# Nanobody replacements against a streptococcal DNA processing protein A

This site mixes acidic side chains with aliphatic and aromatic ones across helices and loops. A binder has to cover the nonpolar surface without stranding the neighboring carboxylates, which are costly to strip of water. The target is the sterile alpha motif domain-containing DNA processing protein A of Streptococcus, and the binder is a nanobody. All structures and binding effects here are model predictions, not experimental findings.

Target: MDNFDIYKLKTAGLTNQQVINVLEYAEIREKELSVKDMAVVSECRNPALFIEKYLQLDDDLLRQEFEKFPSFSILEDVYPWDLSEIYNPPVLLFIKVIWIC

Starting nanobody: QVQLVESGGGLVQAGGSLRLACIASGRDIRLKISAWFRQAPGKEREFVAAILWLSGRAYYGESVKGRFTISRDNAKNTVYLQMNRLKPEDTAVYFCAASEKYLKYYDDESEYAFWGQGTQVTVSS

Numbering is sequential along each chain rather than by an antibody scheme. Replacements are always in the binder, and each mutant is compared with its parent, the best design so far.

## I29→T/G56→F

This mutant is predicted to bind better and becomes the parent. In CDR1, I29 only grazes target W81, whereas T29 makes a backbone hydrogen bond to it. CDR2 position 56 has no consistent contact as either residue. Binder L54 trades target I20 for E24 and gains a backbone hydrogen bond to Q17, while binder S55 meets target N21. The loops may settle differently, through either replacement.

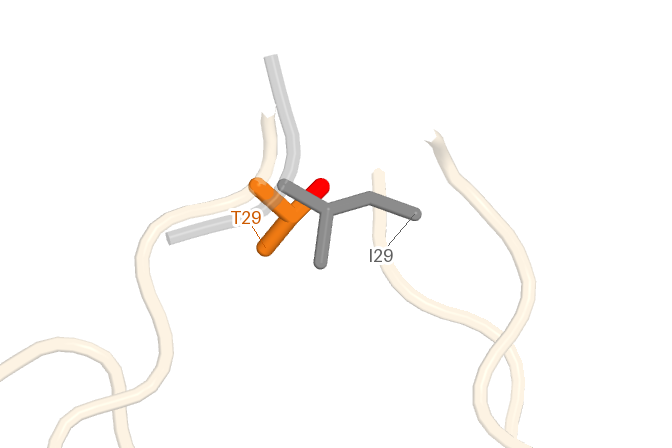
I29→T, with the old side chain gray and the new one orange; target residues, blue in these close-ups, are too distant to appear. Only one of the repeated predictions is pictured each time, with dashes for its possible hydrogen bonds; the discussion ignores those that don't recur across predictions.

## L54→F/K104→R

The pair is computed to be favorable and is carried forward. In CDR2, F54 keeps leucine's contacts and extends to target L75 and S84, plausibly because the ring covers more of this largely nonpolar patch. In CDR3, arginine preserves lysine's salt bridge to target E30. Binder W53 adds a backbone hydrogen bond to target E24.

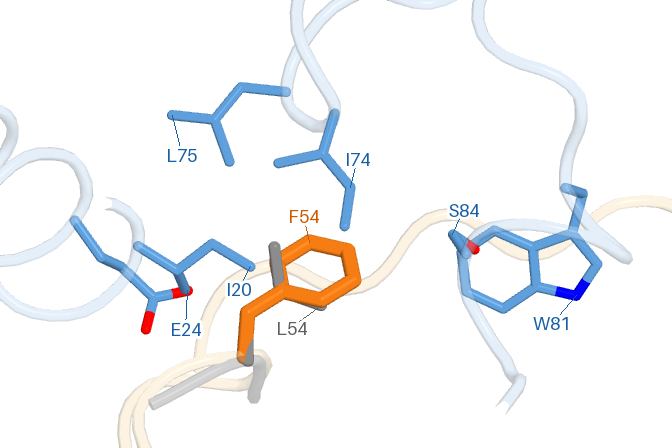
L54→F among target I20, E24, I74, L75, W81 and S84.

## L103→R/R104→W

Predicted binding is much worse, so the parent stays. CDR3 position 103 only brushes target I28 either way. W104 still touches target E30 but cannot form the salt bridge, and binder Y106 leaves target I28. The lost charge pairing may contribute.

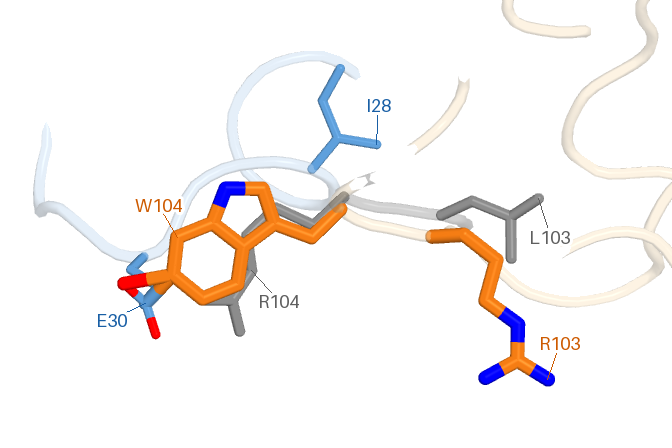
L103→R/R104→W beside target I28 and E30.

## S55→Q/Y102→N

These replacements are predicted to be very harmful and are dropped. In the parent, S55 and CDR3's Y102 both hydrogen-bond to target E24, and the tyrosine also lies against target E27 and L75. The mutant cannot be placed reliably. Both amides can donate hydrogen bonds, but their reach probably suits E24 poorly.

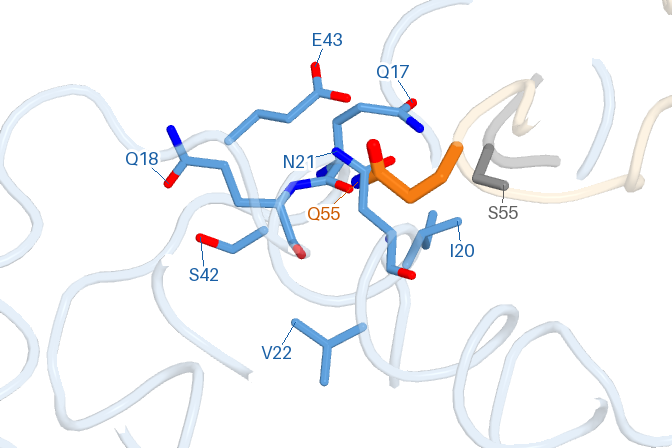
S55→Q, laid onto the parent's pose, near target Q17, I20, N21 and E43.

## T29→L/W53→N

The mutant is predicted to bind worse and is set aside. L29 makes a backbone hydrogen bond to target W81, which T29 only skims in this parent. N53 retains tryptophan's backbone bond to target E24. These contacts do not explain the decline.

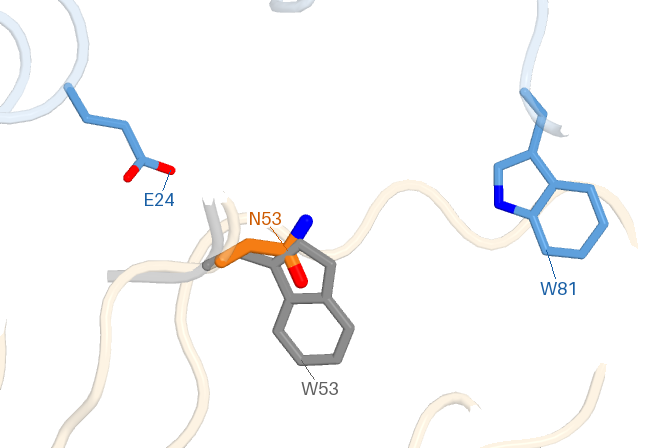
W53→N beside target E24 and W81.

## E100→Q/E109→P

This combination is predicted to be helpful and gives the new parent. Neither CDR3 position holds a contact before or after, yet binder D28, W53 and F54 now all meet target W81. Removing negative charge may ease the approach to an acidic surface, although a change in loop shape is also possible.

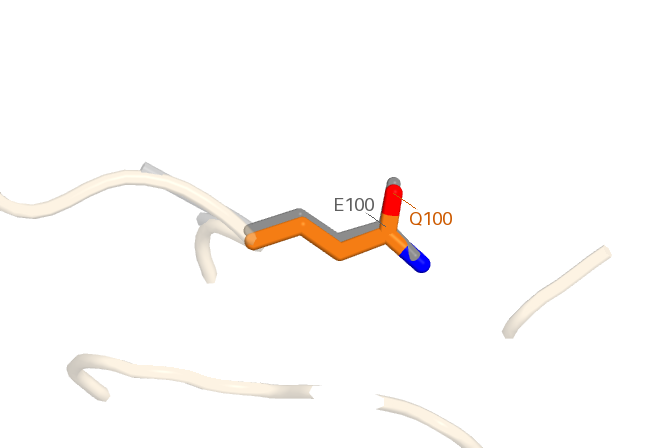
E100→Q, with no target residue close enough to draw.

## L52→H/Y59→G

The computed effect is strongly unfavorable, and the parent is retained. In CDR2, L52 rests against target E24 and I28, and Y59 also covers I28. The mutant has no dependable modelled position. A polar imidazole and a missing ring probably leave that isoleucine poorly covered.

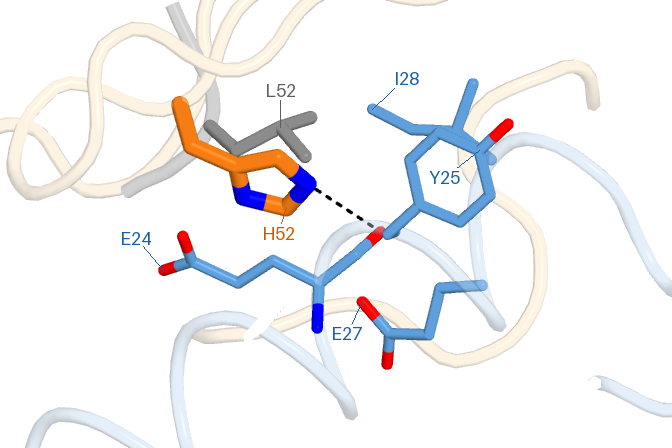
L52→H near target E24, Y25, E27 and I28.

## R30→L/S55→K

This mutant is predicted to bind far worse and is discarded. CDR1's R30 normally hydrogen-bonds to the backbone of target D77 and Y79 and leans on W81, while S55 bonds to target E24. The new binding arrangement is uncertain. Leucine has no side-chain donor, and lysine may be too long for serine's place despite its complementary charge.

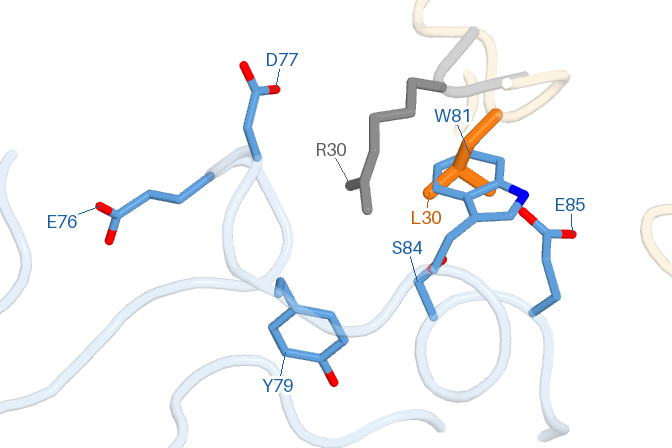
R30→L, laid onto the parent's pose, near target D77, Y79 and W81.

## R30→Y/Y102→W

The pair is computed to be highly unfavorable and is not kept. Its placement is unresolved, so the contacts of R30 with the target's D77–Y79 loop and of Y102 with target E24, E27, I28 and L75 cannot be followed. Tyrosine probably cannot reproduce arginine's spread of donors, and tryptophan lacks the hydroxyl offered to E24.

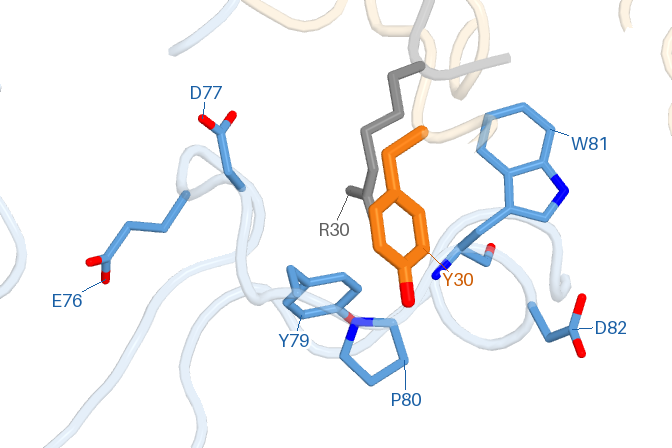
R30→Y near target D77, Y79 and W81.

## L52→R/Y59→S

Binding is predicted to be much worse, leaving the parent unchanged. No trustworthy arrangement emerges once these neighbors of target I28 are replaced. Arginine might seem suited to nearby target E24, but, as with histidine and glycine, the pair probably sacrifices nonpolar cover.

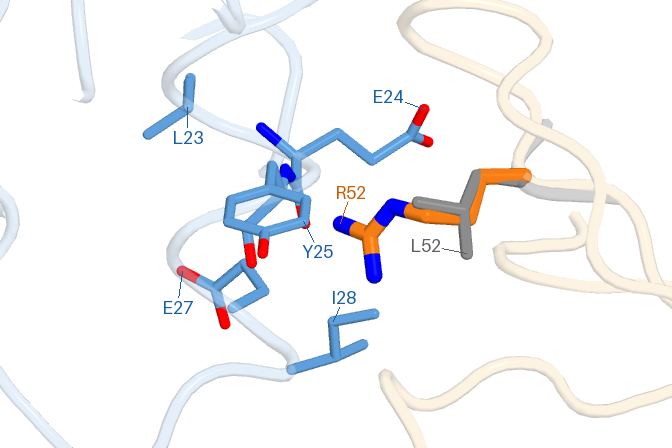
L52→R, laid onto the parent's pose, near target E24, Y25, E27 and I28.

## R30→W/R104→Y

The replacements are predicted to be severely harmful and are abandoned. W30 touches target Y79, W81 and S84 but loses arginine's hydrogen bonds to the loop backbone. Y104 contacts target E30, as R104 does in this parent. Binder K32 gains a bond to the target L75 backbone, but binder D28, W53 and F54 all leave W81. Aromatic bulk seems a poor substitute for arginine's donors.

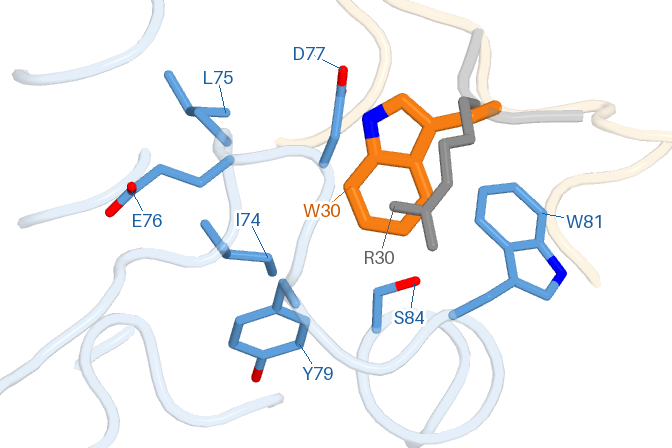
R30→W among target L75, D77, Y79, W81 and S84.

## F56→T/R57→G

This mutant is computed to be very unfavorable, and the parent stands. F56 has only marginal contact with target E24, whereas its CDR2 neighbor R57 lies along target Y25 and hydrogen-bonds to the V41 backbone. The mutant's position is unclear. Glycine removes that side chain and may also loosen the loop.

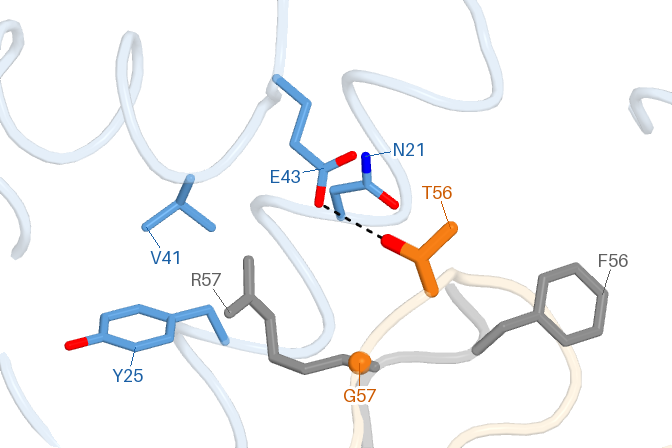
F56→T/R57→G near target N21, Y25, V41 and E43.

## D28→V/R57→N

The mutant is predicted to bind far worse and goes no further. In CDR1, V28 loses aspartate's contact with target W81. N57 gives up target Y25 and V41 and scarcely reaches E43, suggesting it is too short. Binder T29 gains W81, but binder F54 loses it, W53 loses its bond to target E24, and R104 leaves target E30.

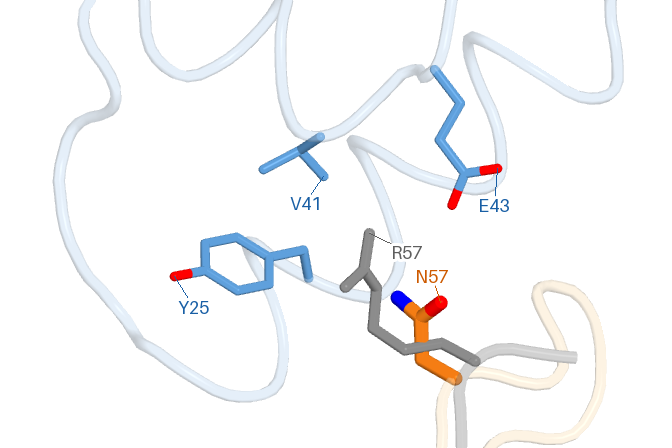
R57→N near target Y25, V41 and E43.

## T29→I/R57→Y

A strongly harmful effect is predicted, so neither replacement is kept. I29 meets target W81 more fully than threonine, and binder K32 bonds to the target L75 backbone. Y57 retains target Y25 but not the hydrogen bond to V41. Together with the glycine and asparagine mutants, this suggests a need for arginine's reach, donors or charge, though none isolates position 57.

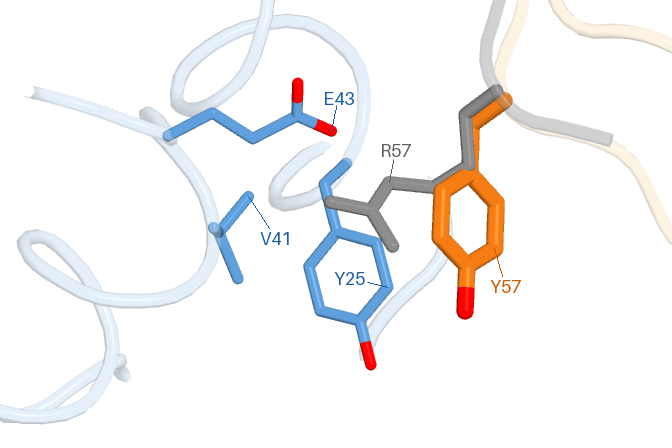
R57→Y near target Y25, V41 and E43.

## F54→L/Q100→N

The pair is computed to be unfavorable and is left behind. L54 keeps the backbone bonds to target Q17 and E24 but loses L75, W81 and S84. Binder W53 also loses W81 and its bond to E24. Position 100 stays out of contact, so the missing ring is the likelier cause.

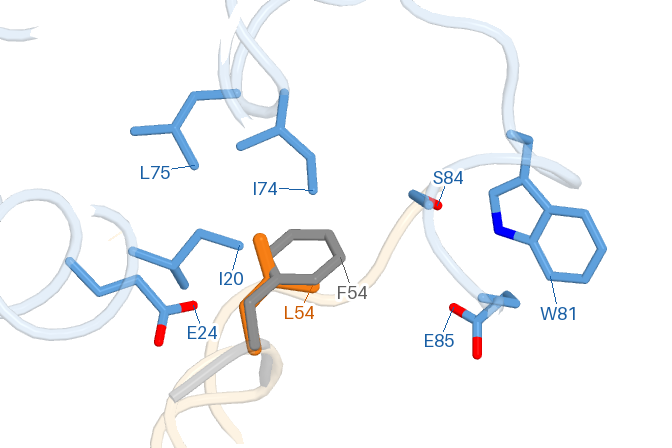
F54→L among target E24, I74, L75, W81 and S84.

## I33→M/Y105→H

This mutant is predicted to bind better and becomes the parent. Neither position 33 in CDR1 nor 105 in CDR3 engages the target consistently, before or after. The contacts leave the gain unexplained.

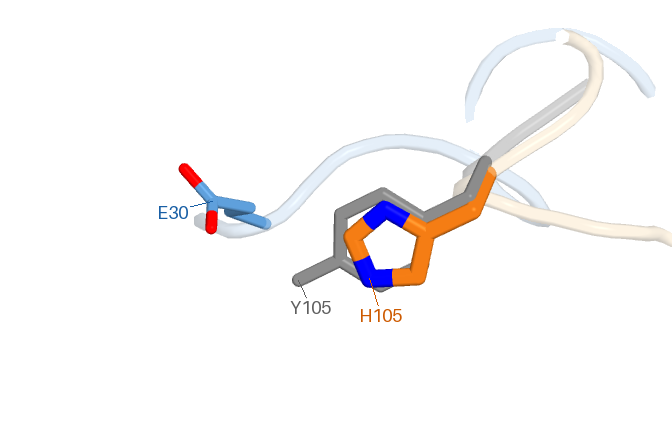
Y105→H near target E30.

## The resulting design

The best design carries I29→T/I33→M/L54→F/G56→F/E100→Q/K104→R/Y105→H/E109→P. It is predicted to bind far better than the start, with a confidently modelled interface.

Final nanobody: QVQLVESGGGLVQAGGSLRLACIASGRDTRLKMSAWFRQAPGKEREFVAAILWFSFRAYYGESVKGRFTISRDNAKNTVYLQMNRLKPEDTAVYFCAASQKYLRHYDDPSEYAFWGQGTQVTVSS

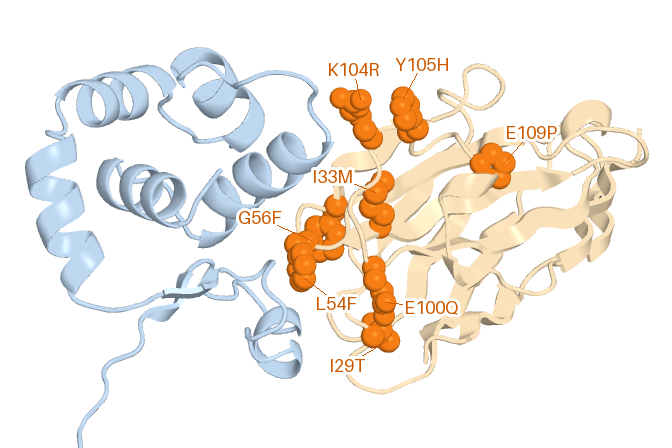
The final complex, with the target pale blue, the binder pale orange and side chains that differ from the start as orange spheres.

## What the predictions favor

Every mutant pairs replacements, so preferences at single positions are inferences. The predictions favor surrounding target E24 with hydrogen bonds, from a small hydroxyl side chain at binder 55, tyrosine at 102 and the CDR2 backbone. They favor phenylalanine at 54 over target I74, L75 and W81, and nonpolar cover of target I28 by binder L52 and Y59.

Arginine is preferred at binder 30, for the backbone of target D77 and Y79, and at 57, beside target Y25, although its bond to V41 is absent from the final model. A positive side chain appears to suit 104, near target E30. Binder W53 and framework R72 both engage target E85, while binder D28 touches target W81 but sits near the like charge of D82.

The predictions argue against exchanging those arginines for aromatic rings, lengthening S55, replacing Y102 or making position 52 polar. Shedding acidic residues from CDR3 may help, but adding positive charge to the contact loops is no general remedy.